Designing a nanobody against a BrnT family toxin

The target is a BrnT family toxin from Curvibacter: MVELEYDLLKNEANIRDRGLSYEWVRQFDFESSLIWQDTRQHYSEARYIALGLIGSRAHVVVYAETDRGIRVISFRKANHREQRRYEQETQSRNG

The starting nanobody, numbered sequentially along its chain: QVQLVESGGGLVQAGGSLRLSCAASGYTISDSDVGWFRQAPGKEREGVAAMWADDDQPLYADSVKGRFTISRDKGKNTVYLQMDSLKPEDTATYYCAANFELPGGTDVSHWGQGTQVTVSS

Predicted structure:
């Protein structure tokens, strides 16, 4: 069973500022998402960036793996550029 | 300017039902992602339900799935939360939120004033 962890204060801020609860990540489709390792900084643990769907809308999840699941570091809707990247990269397998 | 006004809260006994409404003005609600959130005294705000602008497939918190239903009426520019099988732990102030993207992909959140729901045992 995959468990979801996150910082409560970060979740509160995300709800306040973006209207997005980190709990919605439970419905993120990791299997169809584009995932890469976050190398923007030297982190004490490996971090990953996933670009994928909740429903039909693309989102971005930054997370770390834990013993029992994942820890959400940030969560937001995909911007216009990221939405296009997702569409282009997933559509290439059809054509 | 955007305004959101919640209504439909009240006192209800456990097992009962309420329907919350969120009337939007200043823009068309179908152009935004919408959601319901709640906050009980001494607790953090939590997401209850959401619906994306271009997708009528709703999202629910596990604690309310099967009991609550989010919907929207584009003709009335209104979002609803039907709450069935209410429990005392559902007692909270319920808030409607609307989110839309600005040019460049930045989200903007607008919040209603909230409506109180109290579920007695």

All structures and binding effects described here are computed, and none has been measured.

Q: What does W52G, in the nanobody's CDR2, do to the starting design?

A: The predicted effect is negative. Glycine removes a large aromatic side chain, but neither version has a reliable pose, so contacts cannot explain the result. The starting design remains the incumbent, the best so far.

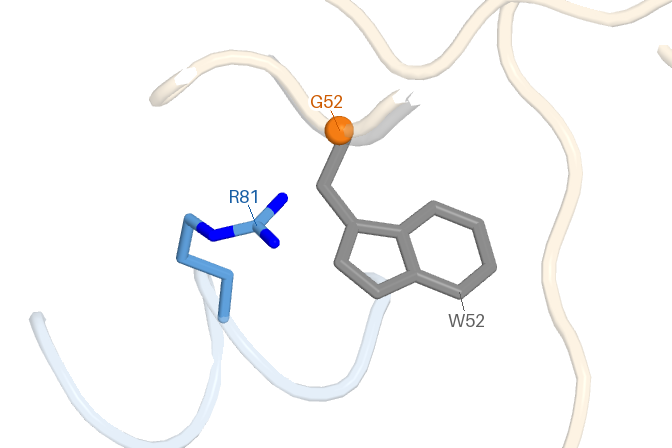
W52G near target Arg81, with the old binder laid onto the new pose, the old side chain gray, the new one orange and target residues blue. Each close-up shows one of several predicted models, with close polar atoms joined by dashes; the text goes by what most predictions agree on, which may be fewer bonds.

Q: How does D33T, in CDR1, fare?

A: Predicted affinity is lower. A negative charge gives way to a small polar group, but the binder's placement stays uncertain and the cause is unclear.

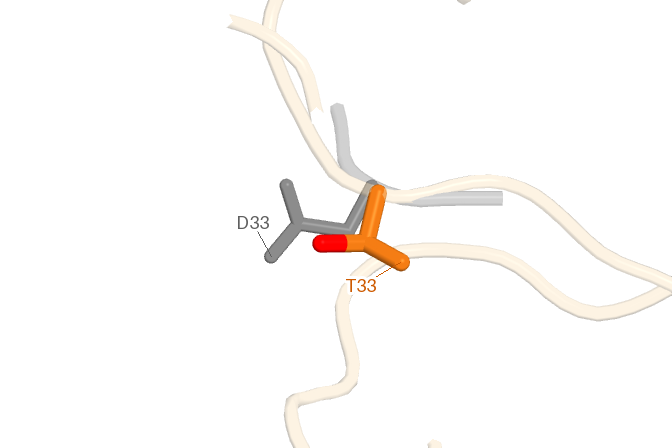
D33T, with the old binder laid onto the new pose and no target residue close enough to draw.

Q: What about D33L together with A50I in CDR2?

A: The pair is predicted to impair binding. Both replacements add hydrophobic bulk, and without a dependable pose neither can be singled out.

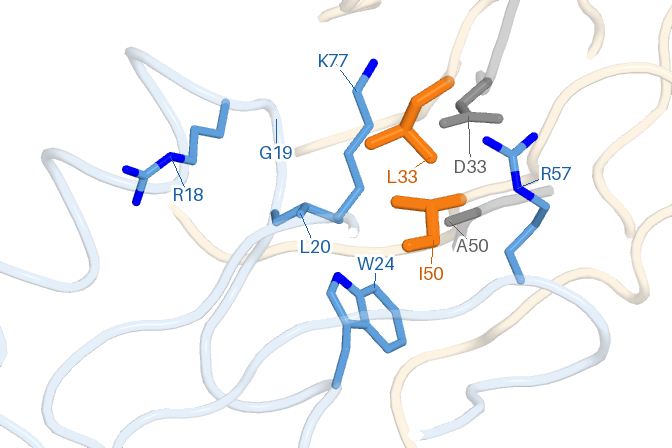
D33L and A50I with target Arg18, Gly19, Leu20, Trp24, Arg57 and Lys77.

Q: What follows from L59P in CDR2 with N99Y and D107E in CDR3?

A: The modelled interaction gets weaker. Proline restricts the backbone, while tyrosine and glutamate enlarge their side chains, but there are no trustworthy contacts to interpret.

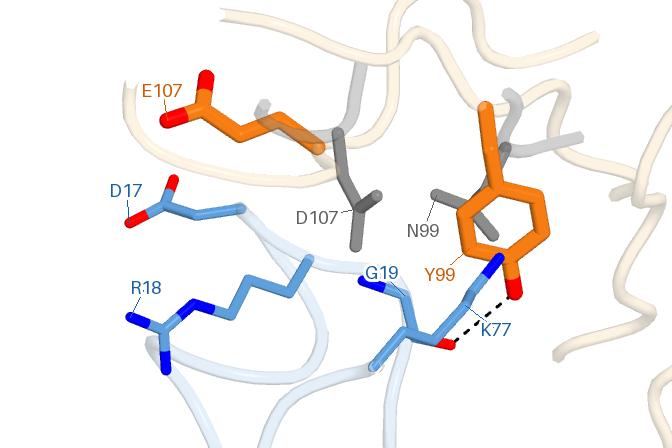
N99Y and D107E with target Asp17, Arg18, Gly19 and Lys77.

Q: And A50G on its own?

A: This mutant also has lower predicted affinity. Removing the methyl group leaves the pose unresolved, and the starting design is still the incumbent.

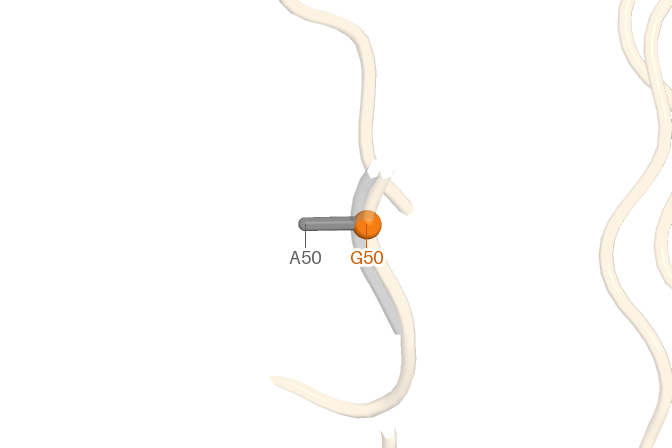
A50G, with the old binder laid onto the new pose and no target residue near enough to show.

Q: What happens with S109T in CDR3?

A: Predicted affinity is much higher, and a credible pose appears. Binder Thr109 hydrogen-bonds to the backbone of target Asp17 and Arg18 and rests against Arg18. Threonine keeps serine's hydroxyl and adds a methyl group, which may help position it while supplying some packing. This mutant becomes the incumbent.

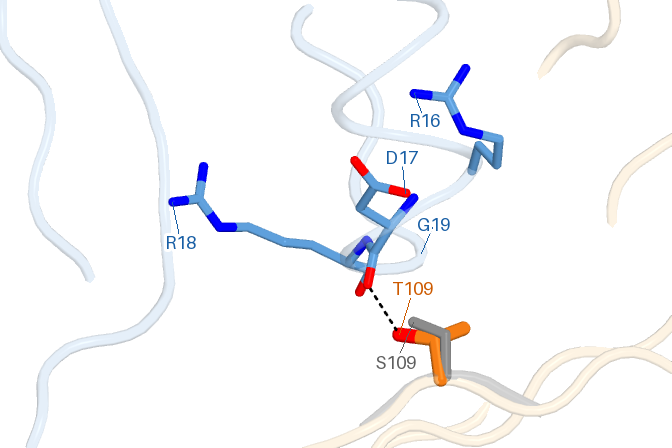
S109T with target Arg16, Asp17, Arg18 and Gly19.

Q: How do Q57F in CDR2 and N99T in CDR3 compare with that?

A: Their predicted effect is positive. Binder Gln57 only grazed target Gly55, whereas phenylalanine lies against it, plausibly because glycine leaves the backbone open to a flat ring. Binder position 99 trades a hydrogen bond to target Lys77 for one to the backbone of Arg18. Either change could be responsible, and both are carried forward.

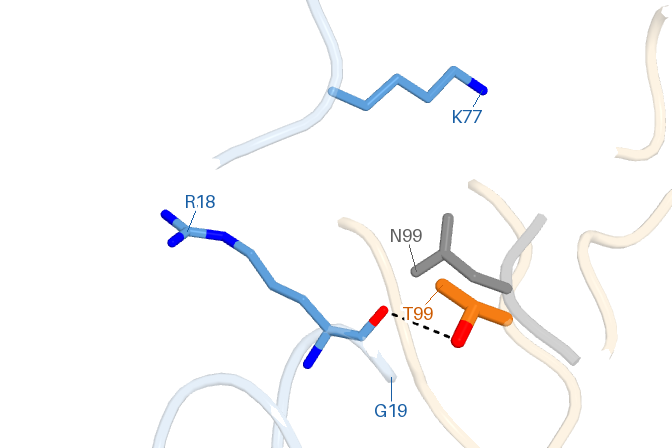
N99T with target Arg18, Gly19 and Lys77.

Q: What do W52G and D55G in CDR2 do alongside G104D in CDR3?

A: The modelled interaction gets far weaker. Binder Trp52 sat against target Leu20, Ile54, Arg57 and His59 and hydrogen-bonded to the Ile54 backbone. Binder Asp55 made hydrogen bonds to target Ser56 and its backbone. The glycines keep none of this, which likely outweighs a new salt bridge from binder Asp33 to target Lys77. Binder position 104 has no lasting contact either way.

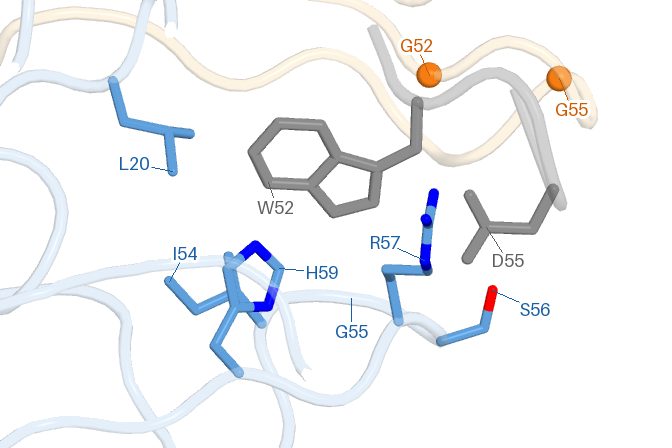
W52G and D55G with target Leu20, Ile54, Gly55, Ser56, Arg57 and His59.

Q: What if G104D comes instead with I29L in CDR1 and D107V in CDR3?

A: This set is predicted to improve binding. Binder Asp107 only brushed target Asp17, a like charge, while valine packs against target Arg18, whose long side chain offers a nonpolar surface. Elsewhere, binder Asp54 gains a salt bridge to target Lys77, binder Phe57 reaches target Ile54, and binder Thr99 settles against Arg18. Binder positions 29 and 104 make no consistent contact, so valine is a plausible contributor, though it is not tested alone. All three replacements join the incumbent.

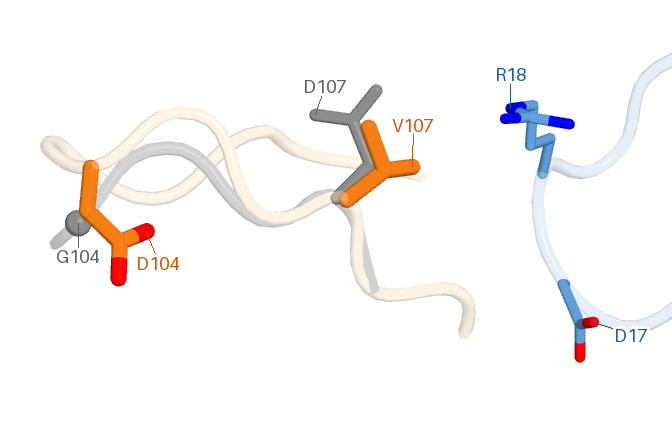
D107V and G104D with target Asp17 and Arg18.

Q: What is the effect of D33F in CDR1?

A: Predicted affinity drops. Binder Asp33 formed a salt bridge with target Arg57, and phenylalanine exchanges it for packing against target Gly19 and Leu20. Binder Trp52 also loses its Leu20 contact and its hydrogen bond to the target's Ile54 backbone. The new ring apparently cannot repay these losses, even though binder Glu44 no longer sits near the like charge of target Glu12.

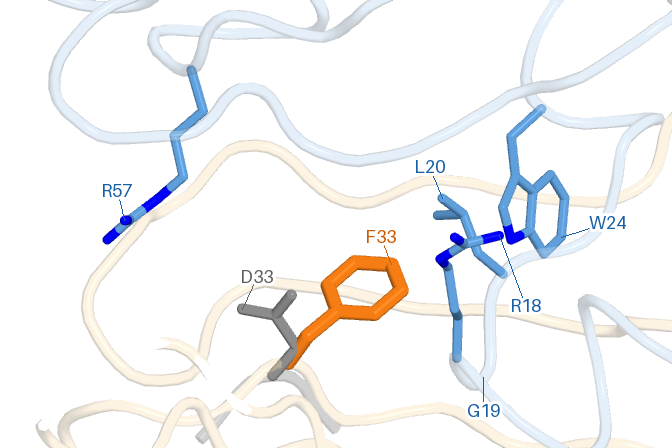
D33F with target Arg18, Gly19, Leu20, Trp24 and Arg57.

Q: How does A53I in CDR2 fare with E101D and V107L in CDR3?

A: The predicted effect is strongly negative. Binder position 53 still only skims target Arg57, and Asp101 keeps the salt bridge that Glu101 made with target Lys77. Leucine, however, loses valine's packing on target Arg18. Binder Trp111 also lets go of target Arg16, and binder Asp54 of Lys77. Shape may matter as much as hydrophobicity at 107, but the three replacements cannot be separated.

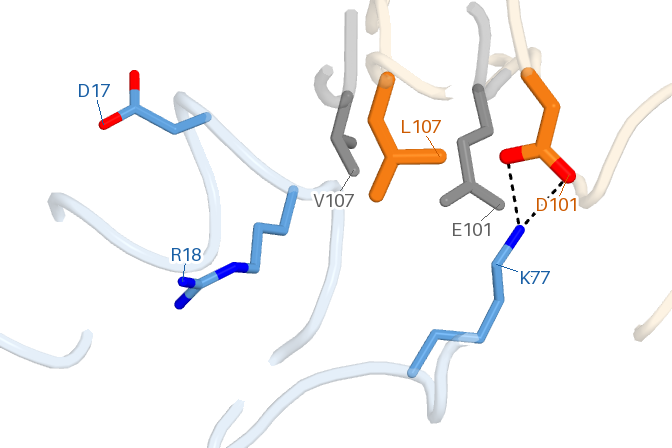
V107L and E101D with target Asp17, Arg18 and Lys77.

Q: What comes of pairing V34L in CDR1 with W52G?

A: Predicted affinity falls sharply. Binder position 34 stays out of steady contact, while glycine gives up everything Trp52 touched. Binder Asp33 switches its salt bridge from target Arg57 to Lys77, and binder Asp54 loses its Arg57 packing and Lys77 salt bridge. This suggests that the tryptophan also helps organize its charged neighbours.

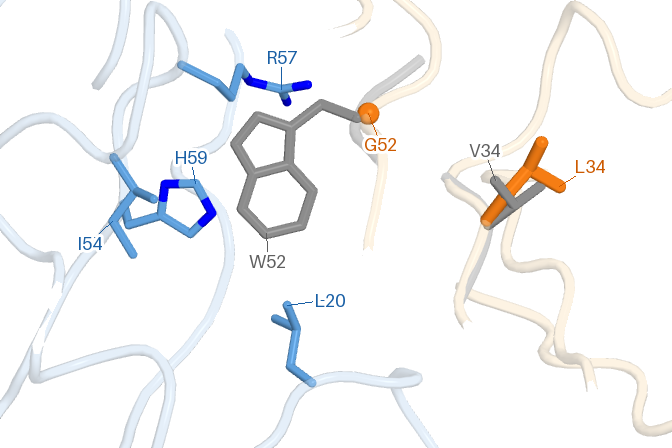
W52G and V34L with target Leu20, Ile54, Arg57 and His59.

Q: What does W52E do by itself?

A: It is predicted to impair binding greatly. Glutamate touches target Arg57 but forms no salt bridge, and tryptophan's contacts with target Leu20, Ile54 and His59 vanish. Binder Asp33 and Asp54 are disturbed much as before. This single replacement shows that position 52 matters, probably because its partly hydrophobic site suits a broad ring with a hydrogen-bond donor.

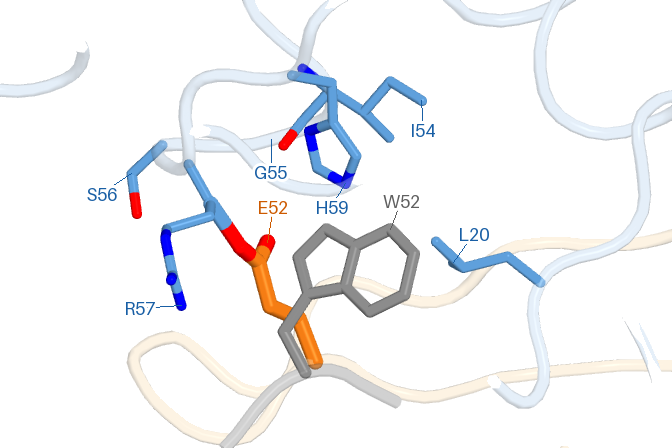
W52E with target Leu20, Ile54, Gly55, Ser56, Arg57 and His59.

Q: What about D54S and L59R in CDR2, plus E101D?

A: The modelled interaction is much weaker, and the pose becomes unreliable. Binder Asp54 had bridged target Arg57 and Lys77, binder Leu59 had nestled against target Trp24, Gln27 and Ile54, and binder Glu101 had paired with Lys77. Removing an acid and putting a positive charge on a largely nonpolar patch could both hurt. E101D kept its salt bridge earlier, though that mutant lost too.

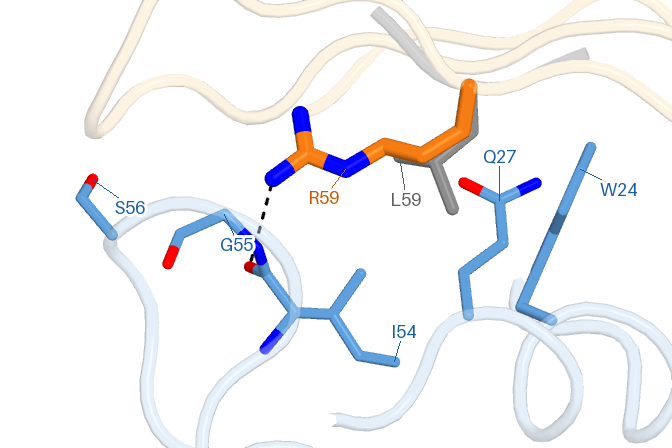
L59R with target Trp24, Gln27, Ile54, Gly55 and Ser56.

Q: How do W52L, E101I and T109N work together?

A: Predicted affinity is far lower, and the pose moves. Leucine retains only target Ile54 among tryptophan's partners. Isoleucine cannot keep binder Glu101's salt bridge to target Lys77, and binder position 109 shifts its hydrogen bond from the backbone of target Asp17 to that of Arg16. With several anchors altered at once, the blame cannot be divided.

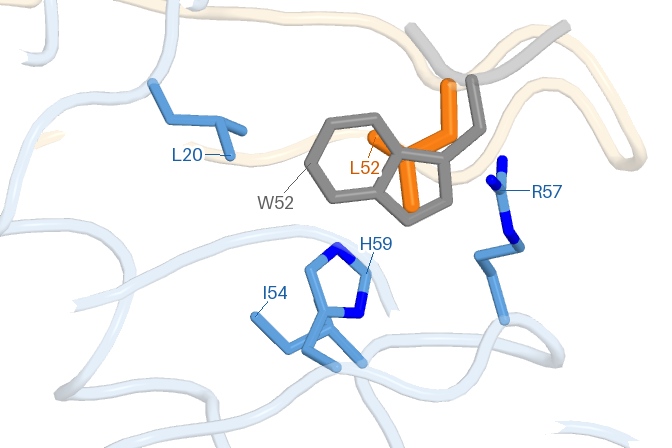
W52L with target Leu20, Ile54, Arg57 and His59.

Q: What results from T28S in CDR1 combined with W52G?

A: There is a large negative predicted effect. Neither residue at binder position 28 holds a contact. The tryptophan's interactions disappear again, along with binder Asp54's Arg57 packing and Lys77 salt bridge on the target, and binder Phe57's contact with target Ile54. The missing ring is the likeliest cause.

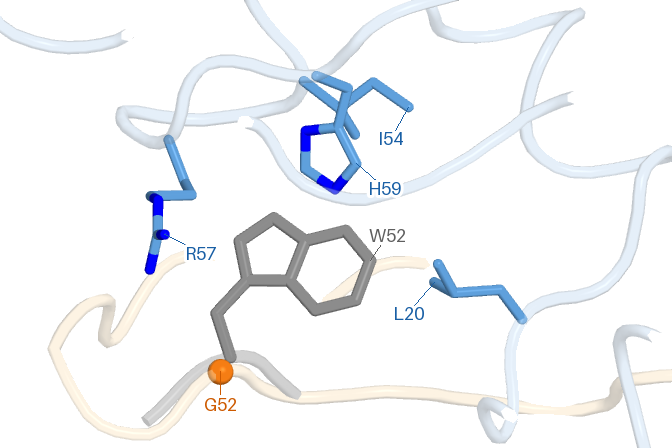
W52G with target Leu20, Ile54, Arg57 and His59.

Q: What do D54W, D55H and F57S do in CDR2?

A: They make the modelled interaction far weaker. Tryptophan loses binder Asp54's salt bridges to target Arg57 and Lys77 and finds no stable partner. Histidine merely grazes target Ser56, where aspartate made hydrogen bonds, and serine abandons phenylalanine's packing on target Ile54 and Gly55. Aromatic bulk seems to help this loop only in particular places, though the individual costs are unknown.

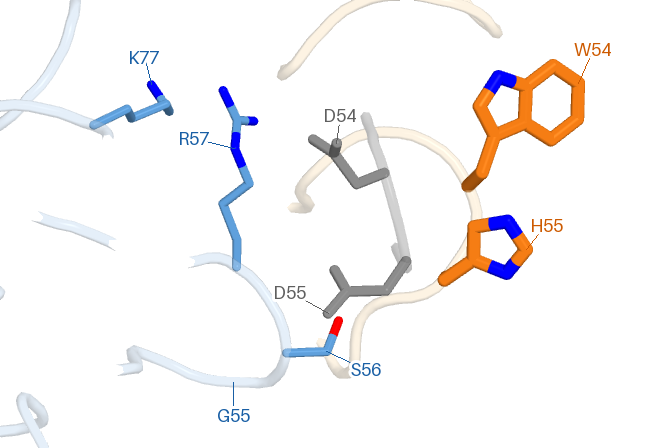
D54W and D55H with target Gly55, Ser56, Arg57 and Lys77.

The best design overall carries I29L, Q57F, N99T, G104D, D107V and S109T. It has a confidently modelled interface and much higher predicted affinity than the start.

Its sequence is: QVQLVESGGGLVQAGGSLRLSCAASGYTLSDSDVGWFRQAPGKEREGVAAMWADDDFPLYADSVKGRFTISRDKGKNTVYLQMDSLKPEDTATYYCAATFELPDGTVVTHWGQGTQVTVSS

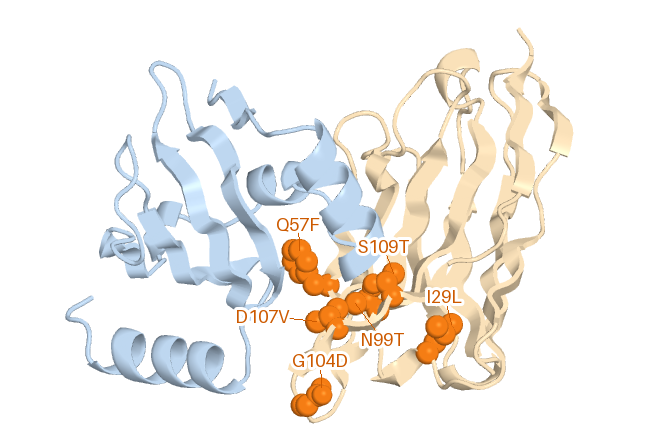
The final complex, with the target pale blue, the binder pale orange and side chains that differ from the start as orange spheres.

The predictions favor a binder that covers the target's hydrophobic patch with tryptophan at 52, against target Leu20, Ile54, Arg57 and His59. Beside it, binder Phe57 covers target Ile54 and Gly55, and binder Leu59 meets target Trp24, Gln27 and Ile54. Acids at binder positions 33, 54 and 101 complement target Arg57 and Lys77, while binder Asp55 hydrogen-bonds to target Ser56.

Around target Asp17 and Arg18, the predictions favor compact, branched side chains: threonines at binder positions 109 and 99 for backbone hydrogen bonds, and valine at 107 for packing. Of these, only Thr109 is supported by a single replacement. The binder's framework also contributes, with Phe37 against target Ile15 and Gly19, and Trp111 against target Ile15 and Arg16.

The changes the predictions most clearly disfavor are replacing binder Trp52 and trading binder Asp33 for a bulky ring. On the less direct evidence of combined mutants, they also argue against removing the other interface acids, placing arginine at 59 or enlarging Val107.